A nanobody against a Thermoflexus translational repressor

A phenylalanine near the start of the chain is the lone aromatic residue in a site on the cytotoxic translational repressor of a toxin-antitoxin stability system from Thermoflexus. It sits on a strand, beside helices that mix leucines and alanines with charged side chains. This site was the target for a nanobody design run. Nothing was tested in the lab, so all structures and effects on binding are a model's predictions.

The target sequence: MLTIRFSRKALKDLERLPTKHRQQILEHIALLAEEANPRLTKIRHDRGLLLSHRAGEYRLYVQRGRGLLQILGIRKRNDAYR

The starting nanobody: EVQLVESGGGLVQAGGSLRLSCAASGRTDNTQEMGWFRQAPGKERTFVARIFLGIGDAYYADSVKGRFTISRDNAKNTVYLQMNSLKPEDTAIYYCAASVNVTFRDRFDYWGQGTQVTVSS

Structure prediction before any mutation:
């Protein structure tokens, strides 16, 4: 199980969401920290591996390493392009 | 490596109020959630309330909604449980709990020793 950390940006992103969606996202993050092989999509590697994870209506932007799962941002999904 | 110390328990008449405190010490910078559980005589420990320390979102058991309020003071590493409109069935030992992750439901890593709350008719 990975230790979860939130960036300041990720906390601000959470605060902007409806309370119901915040609870759902926190549950997704808890499950993601426990999964052995989570579904993560590689996005960027210039500052280390940046990954994304689909969480309902939202996409989580995360980094993993050395037992940590860092939550860097949360954005609403736009399924029309993805 | 988080230590939790509860205070504020006691004897109160039905309809009365109490405020519990839980002070956390040690490696508190890793703590994501804190909460309260209770155990009545002869019963299993049950969930009362929890709070996500990052933004202060609170969650409650149905039996206490509208009567109990959990709050936090991150500067003091302390959470509070304001208990109003107390009933005899609220009589229990109240335990503070803390988790280093967002909980998968009600799993908590650290526990206090508990404080007795007795509500008399």
């Amino acid at each position: 199980m990975l230790t979860i950390r939130f960036s300041r940006k990720a906390l601000k992103d959470l605060e902007r969401l409806p309370t119901k969606h915040r609870q759902q996202i926190l549950e997704h993050i808890a499950l993601l920290a426990e999964e052995a092989n989570p579904r993560l999509t590689k996005i960027r590697h210039d500052r280390g591996l940046l990954l994304s994870h689909r969480a309902g209506e939202y996409r989580l932007y995360v980094q993993r390493g050395r037992g940590l799962l860092q939550i860097l941002g949360i954005r609403k999904r736009n399924d029309a392009y993805r | 490596e988080v230590q939790l110390v509860e205070s504020g328990g006691g004897l109160v008449q039905a309809g009365g109020s109490l405020r519990l405190s839980c002070a956390a010490s040690g490696r508190t910078d890793n703590t994501q959630e804190m909460g309260w559980f209770r155990q009545a005589p002869g019963k299993e420990r049950t969930f009362v309330a929890r709070i996500f320390l990052g933004i202060g979102d609170a969650y409650y058991a149905d039996s206490v909604k509208g009567r109990f309020t959990i709050s936090r003071d991150n500067a003091k590493n302390t959470v509070y449980l304001q208990m109003n409109s107390l009933k005899p069935e609220d009589t229990a030992i109240y335990y503070c709990a803390a988790s280093v992750n967002v909980t998968f439901r009600d799993r908590f890593d650290y526990w206090g020793q508990g404080t007795q709350v007795t509500v008399s008719s």

Numbering runs sequentially along each chain and follows no antibody scheme. At each step, a script made swaps in the binding loops (CDR1, CDR2 and CDR3) of the best design so far, called the reference.

Step 1 made D29S in CDR1 and G54P in CDR2, and was predicted to stabilize the complex. The starting nanobody could not be placed reliably on the target, but this one could, with P54 resting against the target's L11. S29 made no lasting contact. Proline adds a nonpolar ring and stiffens a loop, which may have helped, though neither swap was tried alone. This became the reference.

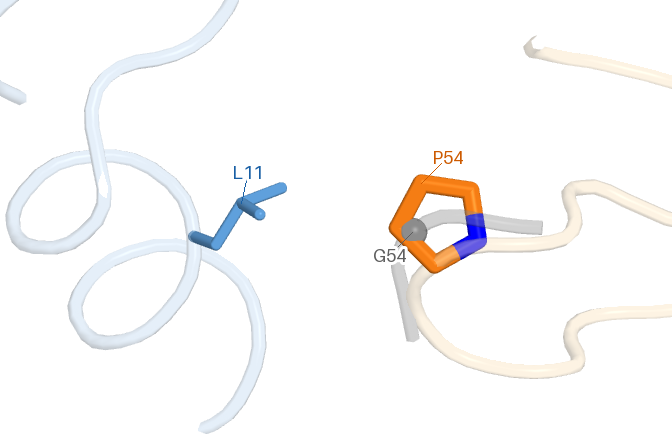
G54P beside target L11, with the old side chain in gray, the new one in orange and target residues in blue. Each close-up shows one of several predicted models, with close polar atoms joined by dashes; only those that persist from model to model count as bonds in the text.

Step 2 combined A58E and Y59K in CDR2 with N101H in CDR3, and was predicted to destabilize the complex greatly. In the reference, N101 hydrogen-bonded to the target's backbone at L2 and I4, while Y59 leaned on target Q23 and A58 grazed it. The variant had no dependable placement. Histidine may not have reproduced the small amide's geometry, or the new charges may have fitted poorly.

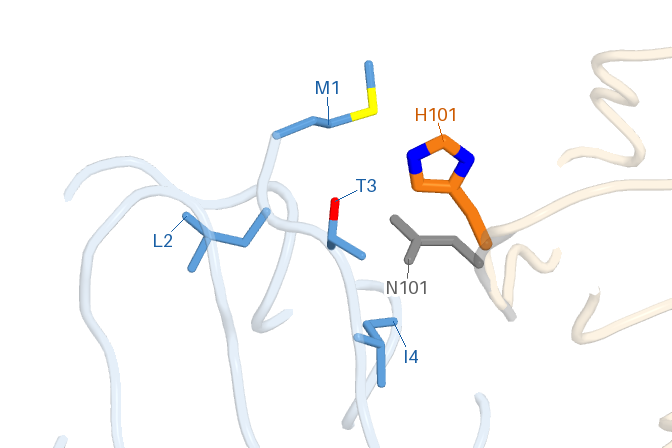
N101H with target M1, L2, T3 and I4.

Step 3, Q32L in CDR1 with F52M in CDR2, brought a large predicted destabilization. Q32 had hydrogen-bonded to the backbone of target I4, which a leucine side chain cannot do. F52 had lain against target F6 and L26, and methionine keeps its greasiness but lacks its flat ring. Either loss could explain why no clear binding mode emerged.

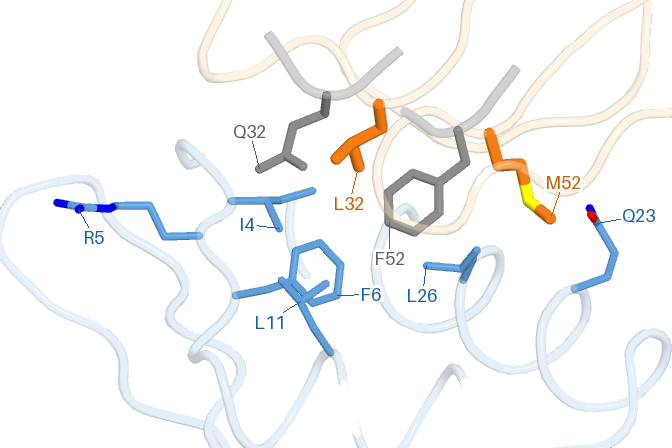
Q32L and F52M with target I4, F6 and L26.

In step 4, F52S and the CDR3 swap F104L were predicted to destabilize the complex severely. Serine removed the ring that had covered target F6 and L26, and leucine replaced the one that had met target E27 and L31. The nanobody's position became uncertain, plausibly because so much nonpolar surface was gone.

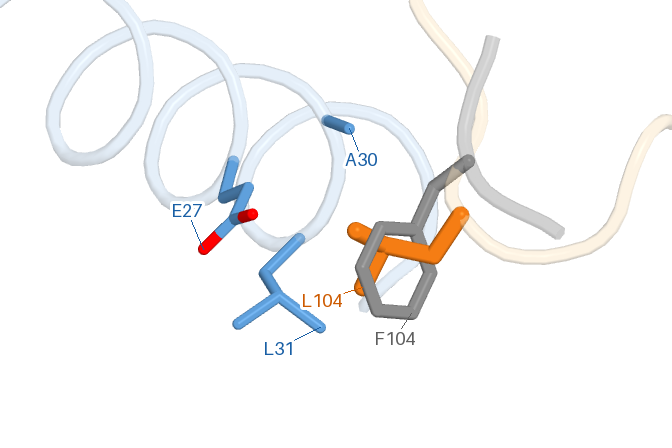
F104L near target E27, A30 and L31.

Step 5 tried P54M and I55Y in CDR2 along with N101Y, and the prediction was a far less stable complex. P54 had touched target L11, and I55 had nestled among L14, E15 and R22 on the target's helices. All the replacements were bulkier, so crowding there or at the target's strand may be why no convincing fit was found.

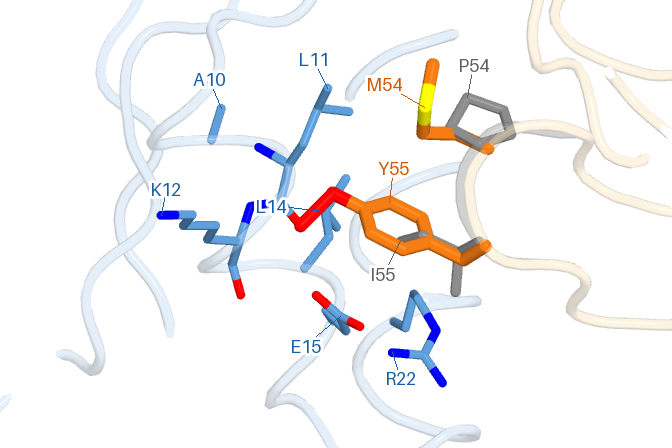
I55Y and P54M with target L11, L14, E15 and R22.

Step 6 put leucines into CDR2 with F52L and D57L, and was predicted to destabilize the complex sharply. D57 had formed a salt bridge with target R22, a pairing of opposite charges that leucine cannot supply. The aromatic ring at position 52 went too, so the loss of a reliable placement cannot be pinned on either swap.

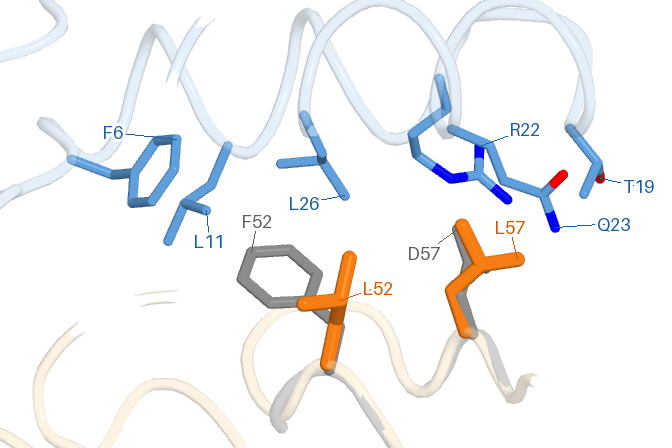
D57L and F52L, laid onto the earlier design's pose, with target F6, R22 and L26.

For step 7, Y59Q, N101F and F104W were predicted to be strongly destabilizing. Phenylalanine has no side-chain group to take over N101's hydrogen bonds to the target backbone. The other swaps reshaped the side chains that had met target Q23, E27 and L31. With no trustworthy structure for the variant, their parts remained unclear.

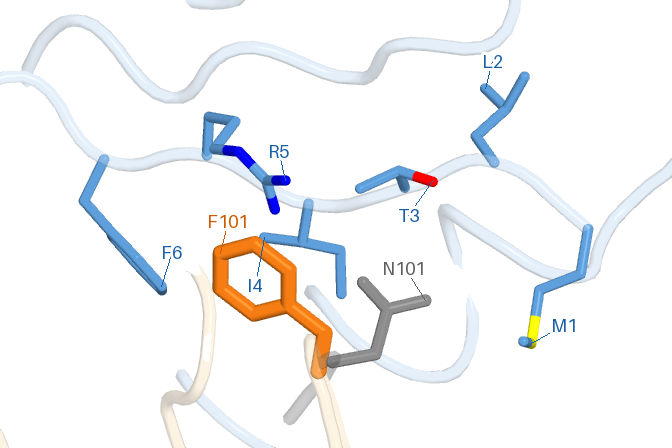
N101F, overlaid on the earlier design's pose, with target residues M1 through F6.

Step 8 made N30D and Q32N in CDR1 and V100Y in CDR3, and was predicted to stabilize the complex greatly. N30 had hydrogen-bonded to target R5, whereas the negatively charged D30 formed a salt bridge with it and also touched target T3. The shorter N32 kept the bond to the backbone of target I4, and Y100 only brushed target M1 and I4.

The surroundings shifted too. The nanobody's R27 gained a hydrogen bond to target T3, P54 reached target F6, and I55 reached target L11. N101 gave up its backbone bonds and now lay against target M1 and A30, hydrogen-bonded to E34. The salt bridge is an appealing explanation, but the credit belongs to the swaps as a set, and all passed into the new reference.

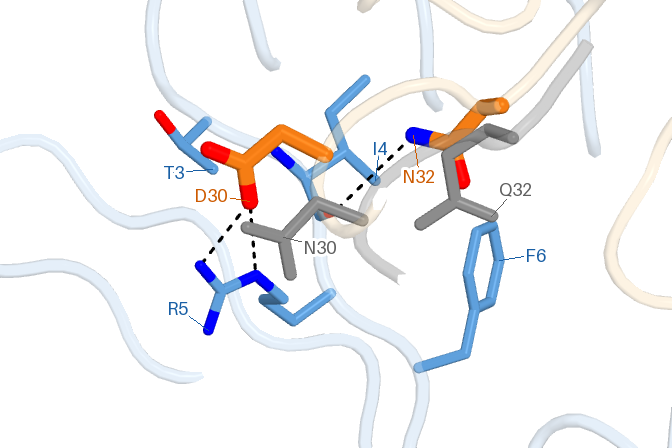
Q32N and N30D with target T3, I4, R5 and F6.

Step 9, with N32T, Y59H and the CDR3 swap R107K, was predicted to leave the complex much less stable. No clear placement survived. Threonine may have been too short to reach the backbone of target I4, and histidine offered a smaller ring to target Q23. R107 had had no steady partner on the target to lose.

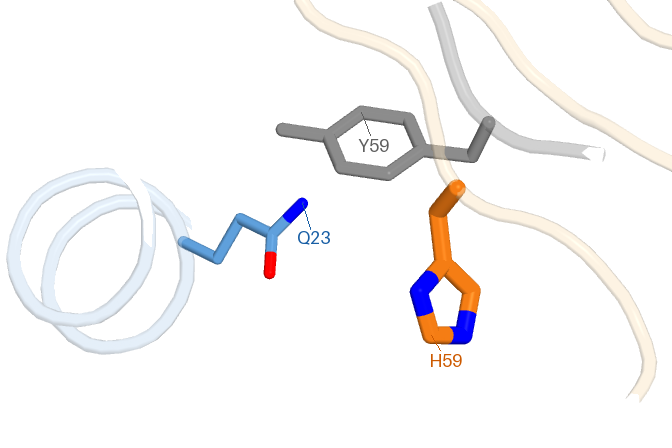
Y59H beside target Q23.

In step 10, R27N, P54V and N101K were predicted to destabilize the complex heavily. These replaced the arginine that reached target T3, the proline against target F6 and L11, and the asparagine bonded to target E34. Lysine might seem a natural partner for that glutamate, but the model could not settle the variant on the target, so there was no evidence of such a pairing.

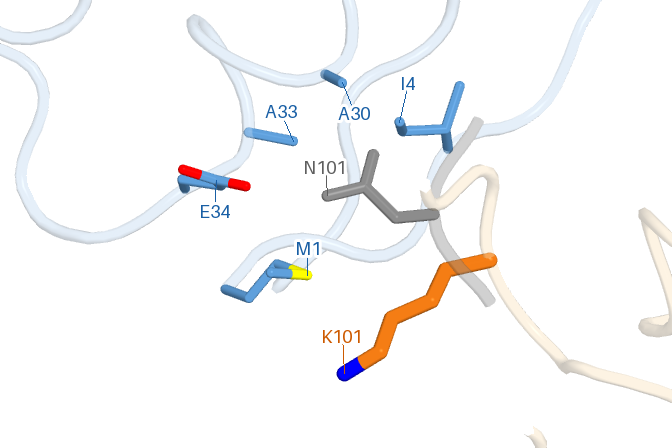
N101K with target M1, A30 and E34.

Step 11 brought F52Y, D57G and F104R, and a steep drop in predicted stability. Glycine removed the charge that paired with target R22, while tyrosine added a polar hydroxyl to the ring facing nonpolar target F6 and L26. F104 no longer had a steady contact in this reference, which makes the CDR2 swaps likelier reasons for the lack of a dependable fit.

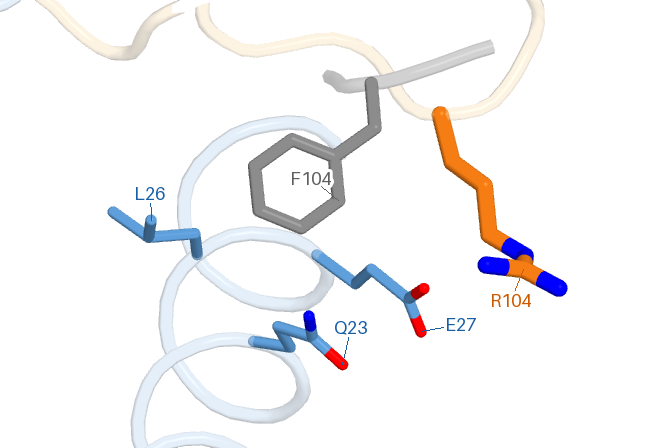
F104R, laid onto the earlier design's pose, near target Q23, L26 and E27.

Step 12 combined A58P with Y100L and T103S in CDR3, and was predicted to destabilize the complex greatly. The swapped residues touched the target lightly at most, before or after. Elsewhere, R27 lost its bond to target T3 and P54 slipped off target F6. N101 left target M1 and regained its old backbone bonds, and F52 picked up target L14. Much of this reversed step 8's rearrangement, hinting that Y100 had supported it indirectly.

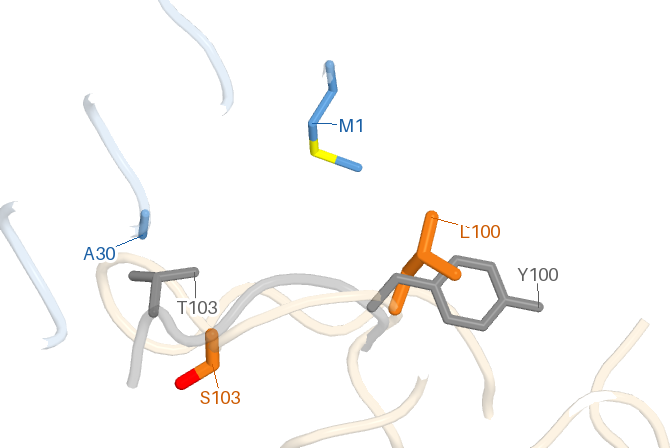
Y100L and T103S with target M1 and A30.

Step 13 combined A58P and T103S with F104P, and was predicted to stabilize the complex. Where T103 had grazed target A30, S103 settled against target L26. Neither proline held a contact, so any benefit from them presumably came through loop shape. The contrast with step 12 suggests that keeping Y100, adding P104, or both made the difference. This design became the reference.

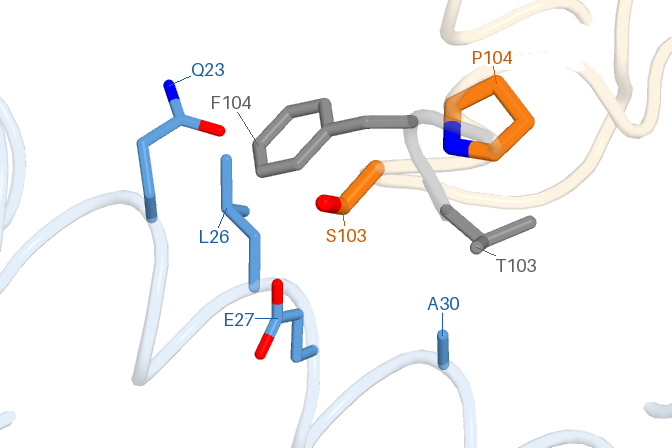
T103S and F104P with target Q23, L26, E27 and A30.

Step 14 changed CDR3 with N101G, D106G and F108W, and was predicted to destabilize the complex. Glycine only skimmed target M1 and I4, giving up the hydrogen bond to target E34 and the contact with A30. Positions 106 and 108 stayed unengaged. Farther off, R27, P54 and I55 lost their respective contacts with target T3, F6 and R22, suggesting a wider loosening.

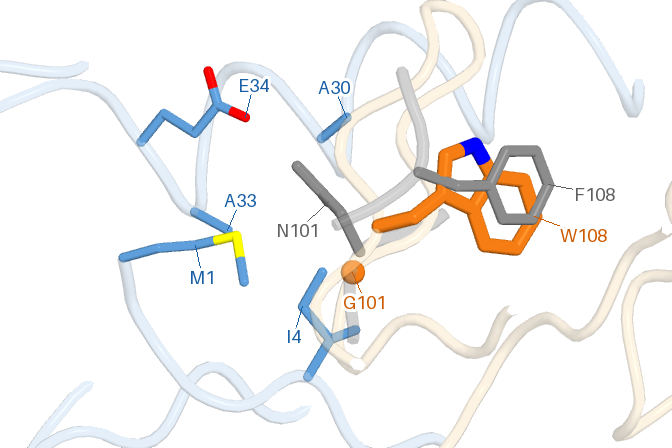
N101G and F108W with target M1, I4, A30 and E34.

In step 15, P54D with V102M and R107F in CDR3 produced a large predicted destabilization. V102 had been tucked into a nonpolar hollow lined by target I4, F6, L26, I29 and A30, where methionine may have been too long. Aspartate put a charge at the position facing greasy target F6 and L11. Either could account for the absence of a credible binding mode.

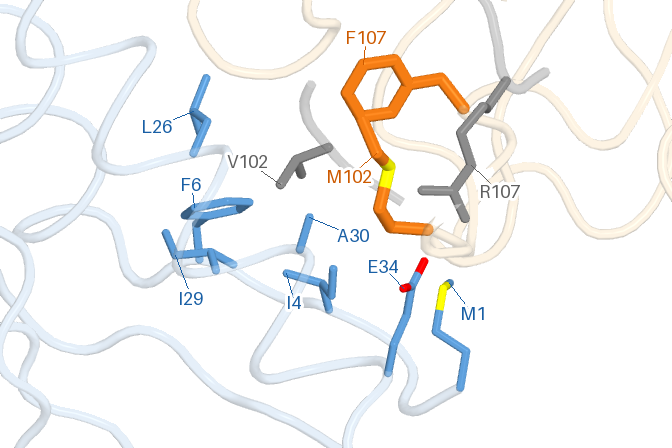
V102M and R107F, overlaid on the earlier design's pose, with target I4, F6, L26, I29 and A30.

Step 16, made up of R27K, S103A and R107S, was predicted to destabilize the complex severely. Lysine kept arginine's charge but lost its hydrogen bond to target T3. A103 met target E27, whereas serine had met L26, and position 107 still had no partner. The nanobody's R105 gained a salt bridge with target E34, so a new charge pair did not guarantee a better prediction.

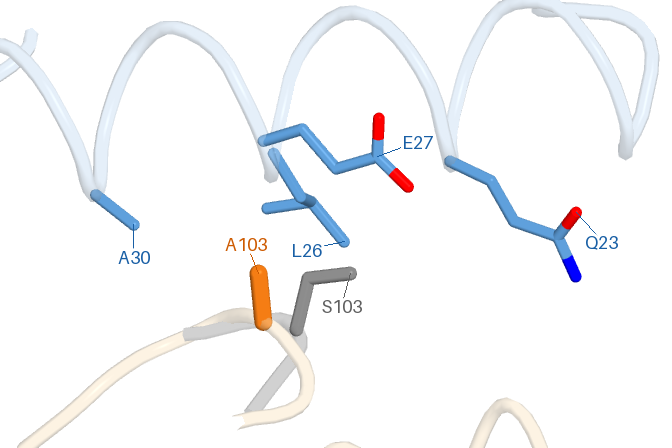
S103A with target Q23, L26, E27 and A30.

Step 17 tried S29D, N101G and the CDR3 swap D109N, and the complex was predicted to be less stable. Position 29 still only brushed target R5, and position 109 remained without a steady contact. G101 again gave up target E34 and A30. Together with step 14, this points toward the asparagine being useful, although the glycine was never tried alone.

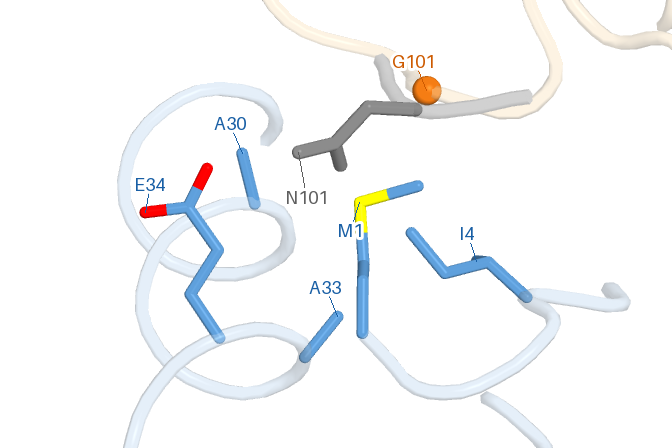
N101G with target M1, I4, A30, A33 and E34.

In step 18, D30Y, F52T and the CDR3 swap R105V were predicted to destabilize the complex greatly. They removed the charges behind D30's salt bridge to target R5 and R105's to target E27, as well as the ring lying on target F6, L14 and L26. The variant could not be placed reliably, perhaps because every loop had lost an anchor.

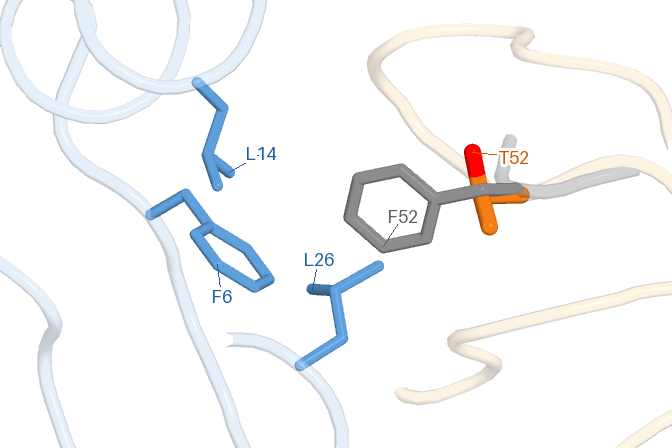
F52T, laid onto the earlier design's pose, with target F6, L14 and L26.

The best design overall came from step 13 and carried D29S, N30D, Q32N, G54P, A58P, V100Y, T103S and F104P. It was predicted to form a far more stable complex than the starting nanobody, with moderate confidence in the modelled interface.

Its sequence: EVQLVESGGGLVQAGGSLRLSCAASGRTSDTNEMGWFRQAPGKERTFVARIFLPIGDPYYADSVKGRFTISRDNAKNTVYLQMNSLKPEDTAIYYCAASYNVSPRDRFDYWGQGTQVTVSS

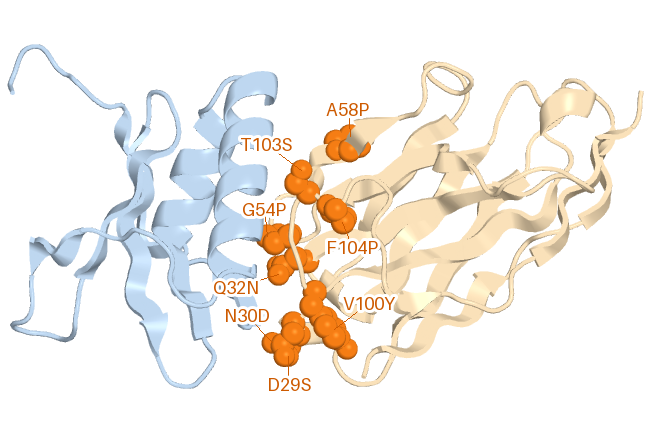
The whole final complex, with the target in pale blue, the nanobody in pale orange and side chains that differ from the start as orange spheres.

Against this target, the predictions favored a nonpolar core built around the target's F6, L11 and L26. The nanobody supplied an aromatic F52, a rigid P54 and the branched I55 and V102, with a small S103 alongside. Polar partners surrounded that core: acidic D30 and D57 for target R5 and R22, basic R105 for target E27, and hydrogen bonds from R27 to target T3 and from N101 to target E34. Y100 and P104 belonged to favored combinations despite little or no direct contact.

Because swaps always came in groups, the lessons for single positions are inferences. With that caution, the predictions favored keeping the ring at 52 and the proline at 54, avoiding extra bulk at 55 and 102, and preserving the charges that form salt bridges. At 101 they favored the small amide of asparagine over an aromatic ring, a lysine or a bare glycine.